# Reading a nanobody interface on the Protein Smg homolog, one trial at a time

The target is the Protein Smg homolog from Gammaproteobacteria, possibly a single domain of it.

Target sequence: MYTVEEYRKIDTAGQGFLMFLEQINVLDATTREMVIDRVMDLDAASISLEDLKWVVLMVLFNVPGKETAYAQMEDLIFDEVDGPLH

Starting nanobody, the first reference: QVQLVESGGGSVQAGGSLRLSCAASGSIFSIEGVGWYRQAPGKQRELVAAIRSNGIGYYADFVKGRFTISRDNAKNTVYLQMNSLKPEDTAVYYCKAKIEEEDSPGVYYSYWGQGTQVTVSS

The two are predicted to dock like this:
Amino acid sequence: MYTVEEYRKIDTAGQGFLMFLEQINVLDATTREMVIDRVMDLDAASISLEDLKWVVLMVLFNVPGKETAYAQMEDLIFDEVDGPLH
Amino acid sequence: QVQLVESGGGSVQAGGSLRLSCAASGSIFSIEGVGWYRQAPGKQRELVAAIRSNGIGYYADFVKGRFTISRDNAKNTVYLQMNSLKPEDTAVYYCKAKIEEEDSPGVYYSYWGQGTQVTVSS
């Protein structure tokens, strides 16, 4: 559940992305909260989806035992395009 | 085609400093983000630092306070200033960049540089 302040800083696309990452087990409840905390510490009124991806990557890198999730997230950020998404 | 070229590697004594550069060339509209990675012999490649288009830098805990990442958008270049170097910092350093090309707005491709050797002697 997001606070009002969190909703203002993480737009609908960002919230959907975090939900997606939880659905595929890249994030769990603990790492999701760490991501939100890092976002709230940034000196910006709001962040883009691309900023959010990098925040997720750095959170996962710093958590022991999250090496598989980190690797999945690194692949998502550096997106080696091989499909019809564009 | 876009290319990334690292430079600034070399040999230094422990406690020394080096500044690495990652220069992107080609038909570049924007650089969304750049990560600096390193790989020592027999070890996995690990993320050292990253910087986004907005200038926000992110750092691995093992380099905190010693390394600074920065970017010069006019030159399409990202720098890694490495201070207080230790022998355990010895590795090949690579940049990886997510780049939007002029011919394909809204489409991003990832590129690796070829790597630059950093050697820190005790």

Structures and outcomes alike are computed: each trial reports a predicted change in binding, and nothing here was measured. Residues are numbered sequentially along each chain, not by an antibody scheme.

## Trial 1: glycine 33 to serine, valine 107 to threonine

The model suggests that these two mutations leave affinity for the target about where it was. Gly33, in CDR1, only grazes the target's Trp54; Ser33 rests against it more fully. Residue 107, in CDR3, has no steady partner before or after. The extra serine contact is probably too small to matter here. The reference stays the starting design.

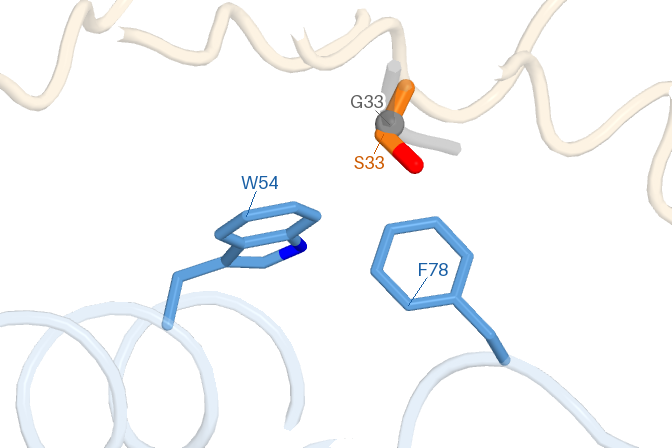
Close-up of glycine 33 to serine beside the target's Trp54 and Phe78, with the old side chain gray, the new one orange and the target's residues blue. In every panel, a dashed line is a polar contact in that particular model; the text goes by what most predictions agree on, which may be fewer bonds.

## Trial 2: alanine 50 to leucine, tyrosine 58 to arginine

The double variant is predicted to lose affinity for the target. Both residues sit in CDR2. In the reference, Ala50 touches the target's Trp54, and Tyr58 lies against its Trp54, Val55 and Met58. The model finds no dependable placement for the variant. Arginine's charge probably suits that largely nonpolar patch poorly, but the pair does not show which mutation does the harm. The reference is unchanged.

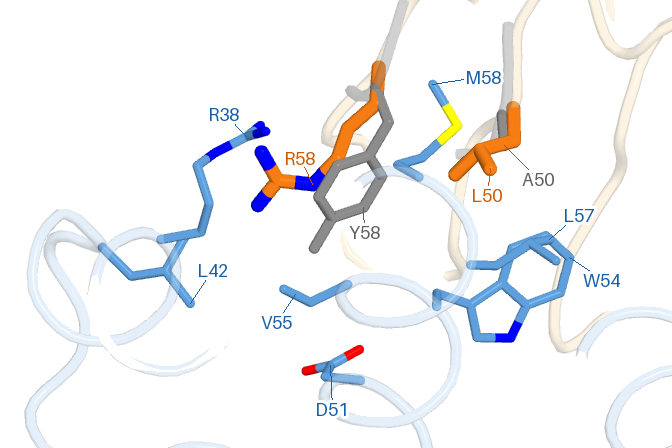
Close-up of tyrosine 58 to arginine and alanine 50 to leucine, near the target's Trp54, Val55 and Met58.

## Trial 3: tyrosine 58 to arginine, glycine 106 to histidine

Should these mutations be made, recognition of the target is expected to deteriorate. Arginine again replaces the CDR2 tyrosine that covers the target's Trp54, Val55 and Met58, this time with a change at Gly106, a CDR3 residue without a steady target contact. Once more the variant's pose is unreliable. A charged side chain on a greasy surface is a reasonable suspect in both trials, though neither tests it alone. The reference stands.

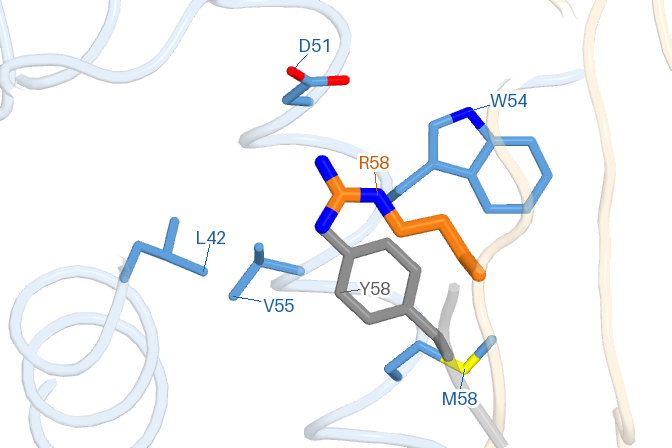
Close-up of tyrosine 58 to arginine, near the target's Trp54, Val55 and Met58.

## Trial 4: glycine 33 to asparagine, alanine 97 to serine

The model suggests that this pair leaves affinity for the target lower than before. The two small residues make only slight contacts, Gly33 with the target's Trp54 and Ala97, in CDR3, with its Phe78. Both replacements add polarity next to an aromatic ring, which may be unhelpful, but without a trustworthy pose the cause stays open. The reference is kept.

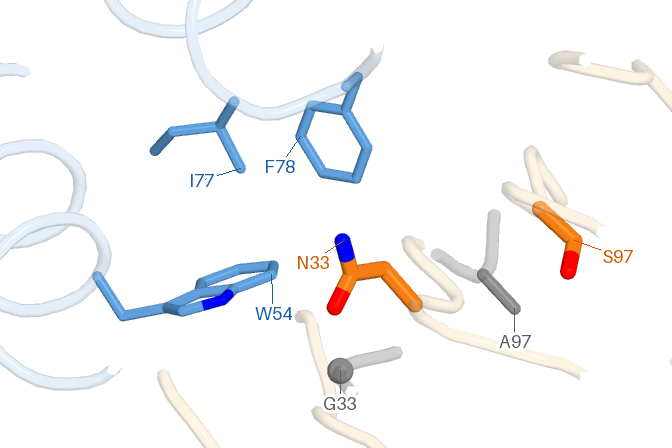
Close-up of glycine 33 to asparagine and alanine 97 to serine, near the target's Trp54 and Phe78.

## Trial 5: glycine 106 to leucine, serine 110 to arginine

This variant is predicted to lose affinity for the target. In the reference, the side chain of Ser110, in CDR3, hydrogen-bonds to the backbone of the target's Phe78 and also touches that residue. Gly106 has no steady contact. Arginine is far larger than serine and may not fit where serine did, but the model cannot place the variant confidently. The reference remains as it was.

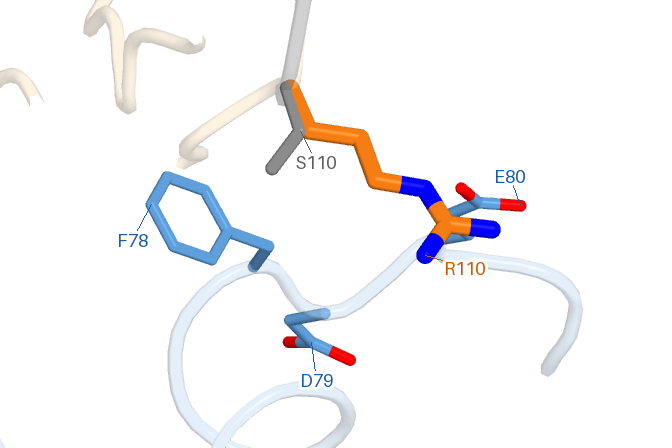
Close-up of serine 110 to arginine, with the variant laid onto the earlier design's pose, near the target's Phe78, Asp79 and Glu80.

## Trial 6: glutamate 32 to aspartate, glycine 33 to alanine

Should these two CDR1 mutations be made, recognition of the target is expected to worsen. Glu32 lies near the target's Glu50, a pairing of like charges, while Gly33 just reaches its Trp54. Aspartate is also negative, so the swap offers no obvious relief from that repulsion. The variant's pose is uncertain, and the contacts do not explain the loss. The reference does not change.

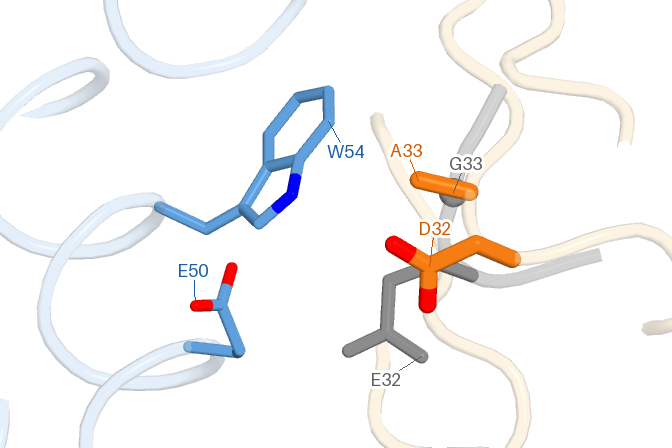
Close-up of glutamate 32 to aspartate and glycine 33 to alanine, near the target's Glu50 and Trp54.

## Trial 7: tyrosine 58 to isoleucine, lysine 98 to tyrosine

The model suggests that this pair leaves affinity for the target much higher than before. In CDR2, Ile58 keeps the contacts of Tyr58 with the target's Trp54, Val55 and Met58. In CDR3, Lys98 had touched the target's Phe78 and hydrogen-bonded to the backbone of its Ile77; Tyr98 instead meets Trp54, Glu74 and Phe78 and hydrogen-bonds to Tyr70 and Glu74. An aromatic side chain with a hydroxyl plausibly suits this mix of rings and polar groups, though the two mutations arrive together. Both are carried forward in the new reference.

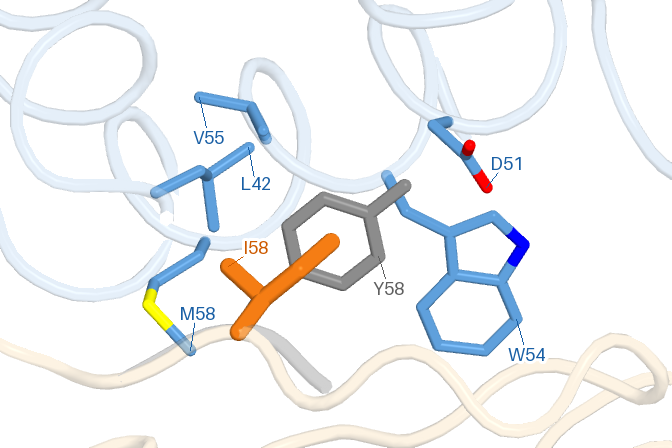
Close-up of tyrosine 58 to isoleucine, with the old binder laid onto the new pose, near the target's Trp54, Val55 and Met58.

## Trial 8: isoleucine 58 to valine, tyrosine 98 to proline

This variant is predicted to lose a great deal of affinity for the target. Valine is a modest trim of isoleucine, whereas proline removes both the ring and the hydroxyl that Tyr98 offers to the target's Trp54, Tyr70, Glu74 and Phe78. The loss of tyrosine is therefore the likelier cause, but no reliable pose confirms it. The reference keeps Ile58 and Tyr98.

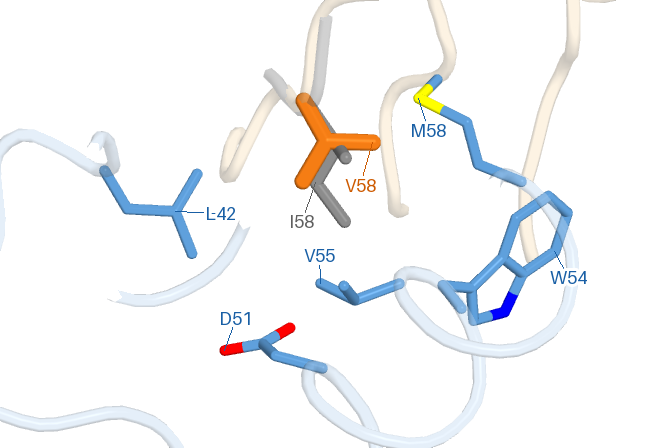
Close-up of isoleucine 58 to valine, with the variant laid onto the earlier design's pose, near the target's Trp54, Val55 and Met58.

## Trial 9: alanine 50 to leucine, serine 104 to aspartate

Should these mutations be made, recognition of the target is expected to improve greatly. Ala50 touches the target's Trp54; Leu50 touches Trp54 and Met58, as a larger nonpolar side chain plausibly would. Residue 104, in CDR3, has no steady target contact before or after. Elsewhere, the binder's Tyr98 gains contact with the target's Leu85, and Tyr108 gains a backbone-to-backbone hydrogen bond with its His86. The leucine is the easier gain to rationalize, but it is not isolated. Both mutations join the reference.

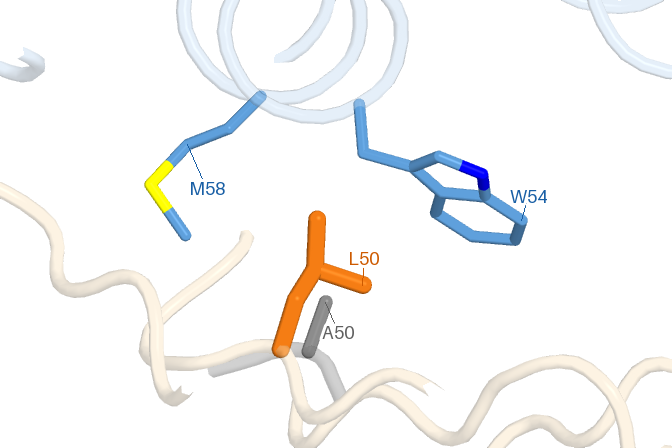
Close-up of alanine 50 to leucine, near the target's Trp54 and Met58.

## Trial 10: tyrosine 98 to serine, valine 107 to leucine

The model suggests that this pair leaves affinity for the target lower than before. Tyr98 contacts the target's Trp54, Glu74, Phe78 and Leu85 and hydrogen-bonds to Tyr70 and Glu74; Ser98 merely brushes Phe78. Serine is probably too small to span these partners. Val107 had only faint contacts, and Leu107 has no steady one. The reference retains Tyr98 and Val107.

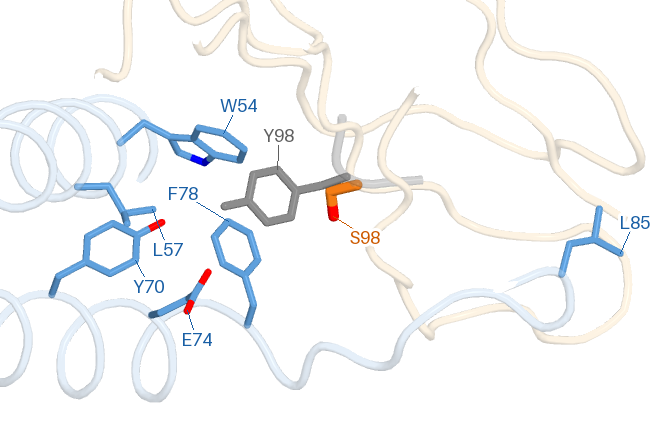
Close-up of tyrosine 98 to serine, near the target's Trp54, Tyr70, Glu74, Phe78 and Leu85.

## Trial 11: isoleucine 58 to tyrosine, tyrosine 98 to lysine

This variant, which restores the starting residues at both positions, is predicted to lose much of its affinity for the target. Ile58 now touches the target's Leu42 as well as Trp54, Val55 and Met58, and Tyr98 keeps its broad set of partners. Lysine has no aromatic ring to offer them, a likely part of the loss, although the pose is not dependable. The reference is unaltered.

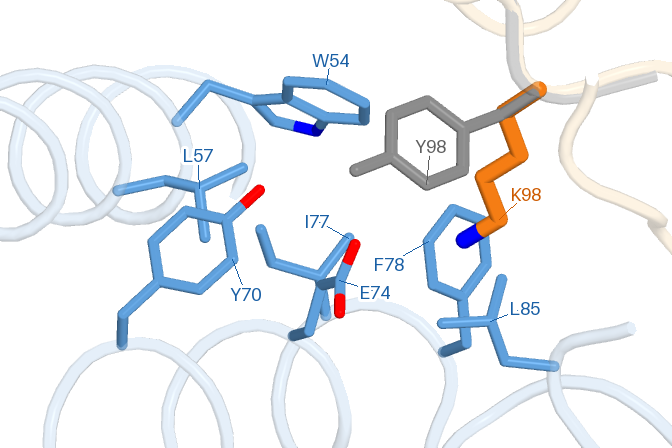
Close-up of tyrosine 98 to lysine, with the variant laid onto the earlier design's pose, near the target's Trp54, Tyr70, Glu74 and Phe78.

## Trial 12: glycine 33 to tyrosine, glycine 57 to alanine

Should these mutations be made, recognition of the target is expected to continue almost unaltered. Tyr33 covers the target's Trp54 where Gly33 barely met it, and residue 57, in CDR2, stays at the edge of Leu42. Yet the binder's Leu50 loses its contact with Trp54, and Arg52 its packing on Asp51. The new aromatic contact may simply be offset by these losses. Neither mutation is adopted.

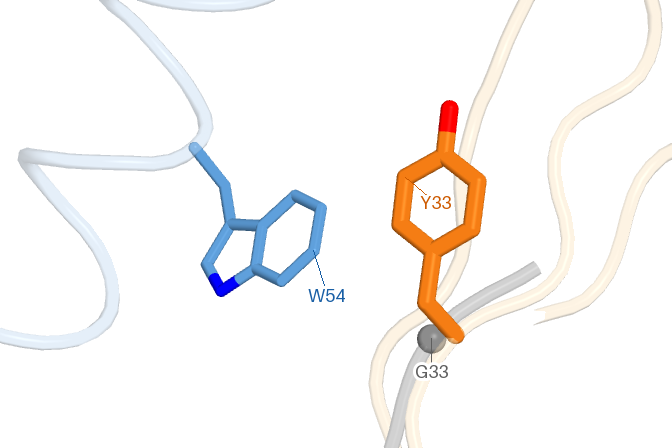
Close-up of glycine 33 to tyrosine, near the target's Trp54.

## Trial 13: isoleucine 56 to arginine, serine 110 to threonine

The model suggests that this pair leaves affinity for the target about where it was. Arg56, in CDR2, forms a salt bridge with the target's Asp51, which Ile56 only grazed. Thr110 gains a backbone-to-backbone hydrogen bond with His86. Opposite charges suit each other, but Arg52 already pairs with Asp51, so a second arginine may add little. The reference keeps Ile56 and Ser110.

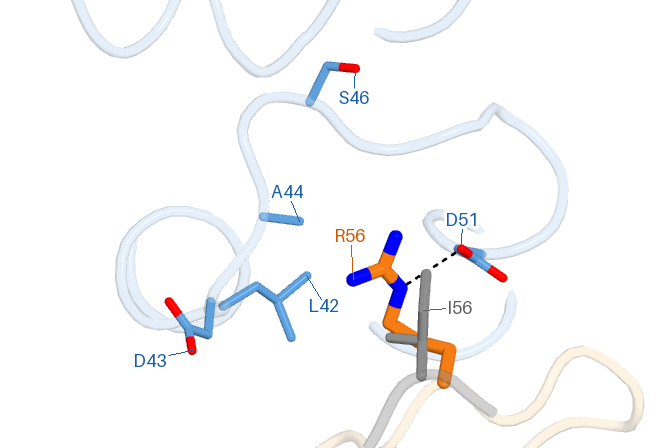
Close-up of isoleucine 56 to arginine, near the target's Leu42 and Asp51.

## Trial 14: glycine 33 to tyrosine, arginine 52 to tyrosine

This variant is predicted to lose a great deal of affinity for the target. Arg52, in CDR2, touches the target's Glu50, Asp51 and Trp54 and forms a salt bridge with Asp51. Tyrosine carries no positive charge to replace that bridge, a probable reason for the loss, since Tyr33 was tolerated in its earlier pairing. The pose itself is unreliable. Arg52 and Gly33 stay in the reference.

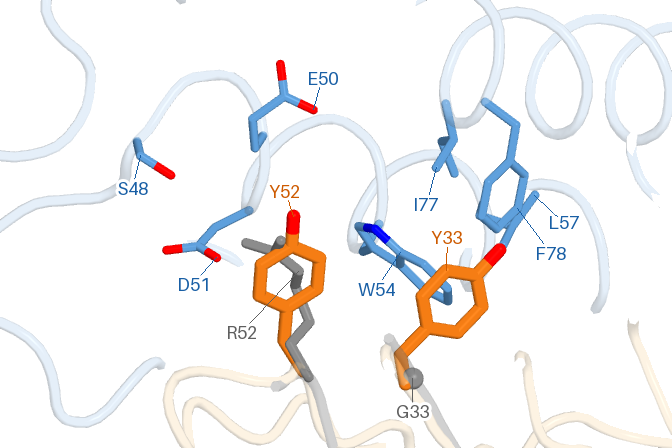
Close-up of arginine 52 to tyrosine and glycine 33 to tyrosine, with the variant laid onto the earlier design's pose, near the target's Glu50, Asp51 and Trp54.

## Trial 15: glycine 33 to serine, glycine 57 to alanine

Should these mutations be made, recognition of the target is expected to improve. Ser33 settles against the target's Trp54, and the neighboring Glu32 gains a hydrogen bond to that same residue. Ala57 still only skims Leu42. A small polar side chain may fit here without crowding its neighbors, yet serine 33 brought no gain in its first pairing, so the benefit may depend on the altered background or on Ala57. Both mutations enter the reference.

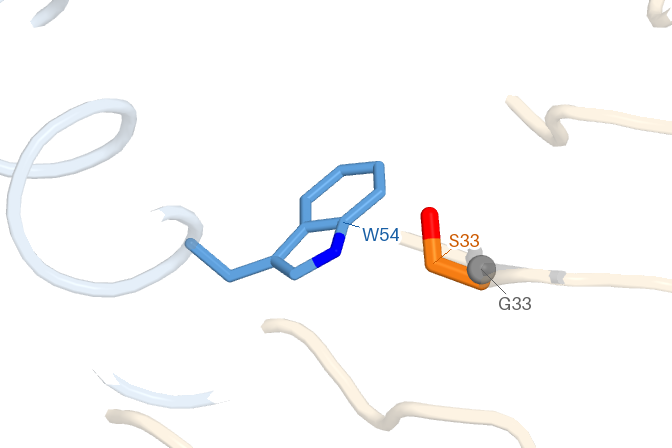
Close-up of glycine 33 to serine, near the target's Trp54.

## Trial 16: leucine 50 to alanine, valine 107 to threonine

The model suggests that this pair leaves affinity for the target lower than before. Ala50 still touches the target's Trp54 and Met58, but the whole pose shifts: Glu32 loses its contacts with Trp54, and residue 107 loses its contact with His86. Less nonpolar bulk at position 50 may loosen the fit, though threonine 107 could contribute. The reference keeps Leu50 and Val107.

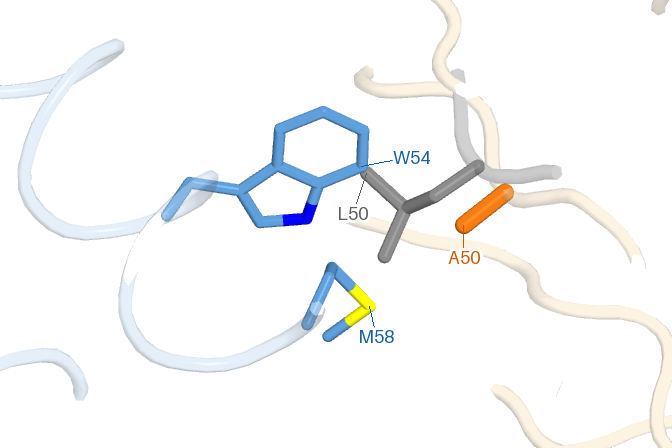
Close-up of leucine 50 to alanine, near the target's Trp54 and Met58.

## Trial 17: serine 33 to arginine, glycine 106 to glutamine

This variant is predicted to lose a great deal of affinity for the target. Ser33 rests on the target's Trp54, and Gly106 lightly touches its Gly83 and Pro84. Both replacements are much larger, and arginine adds charge, so crowding is a fair guess; no confident pose is available to test it. The reference holds.

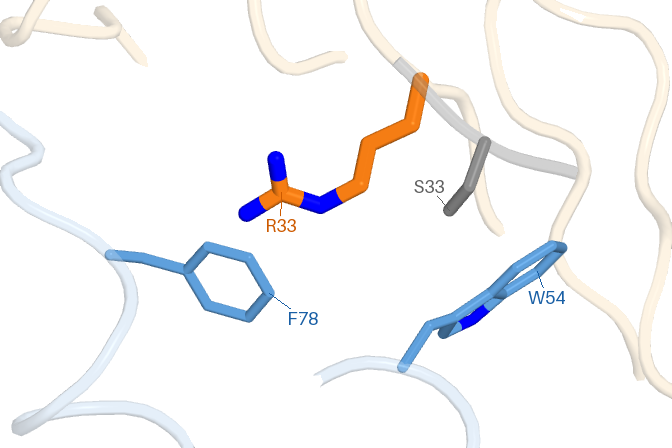
Close-up of serine 33 to arginine, near the target's Trp54 and Phe78.

## Trial 18: glutamate 32 to aspartate, isoleucine 56 to serine

Should these mutations be made, recognition of the target is expected to deteriorate severely. Glu32 hydrogen-bonds to the target's Trp54 and touches Phe78, while Ile56 lies against Asp51. Aspartate is shorter and may not reach as far; serine gives up nonpolar bulk. The variant's pose is uncertain, so the blame cannot be divided. Neither mutation is kept.

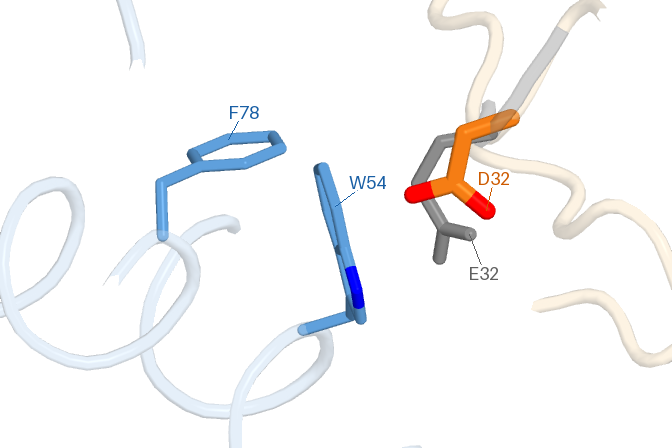
Close-up of glutamate 32 to aspartate, with the variant laid onto the earlier design's pose, near the target's Trp54 and Phe78.

## The best design and what this target wants

The best design is the one from trial 15, predicted to bind far better than the start. It carries serine 33, leucine 50, alanine 57, isoleucine 58, tyrosine 98 and aspartate 104.

Final sequence: QVQLVESGGGSVQAGGSLRLSCAASGSIFSIESVGWYRQAPGKQRELVALIRSNGIAIYADFVKGRFTISRDNAKNTVYLQMNSLKPEDTAVYYCKAYIEEEDDPGVYYSYWGQGTQVTVSS

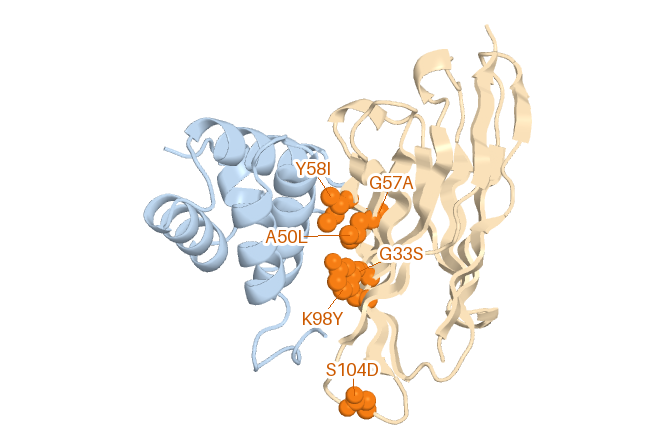
The whole final complex, with the target pale blue, the binder pale orange and the side chains that differ from the start as orange spheres.

The predictions favor a binder built around the target's Trp54, with nonpolar contacts on one side and charged ones on the other. Position 98 has the most consistent support: tyrosine, both aromatic and able to hydrogen-bond, reaches Trp54, Glu74, Phe78 and Leu85, and proline, serine and lysine all fare worse there, each alongside a second mutation.

Positions 50 and 58 face Trp54 and Met58 and appear to want nonpolar side chains. Leucine is favored at 50 and isoleucine at 58, while arginine at 58 is best avoided. Position 52 should probably stay arginine, to pair with the target's Asp51. An additional arginine at 56 forms a salt bridge too, but brings no predicted gain.

In CDR1, glutamate looks preferable to aspartate at 32. Serine suits 33 in the final background; tyrosine is tolerated in one pairing, and arginine is a poor prospect. Along CDR3, position 110 accepts serine or threonine, but probably not arginine, and large replacements for glycine 106 have only appeared in losing pairs. Because every trial changes two residues, these remain leads to test singly, not settled rules.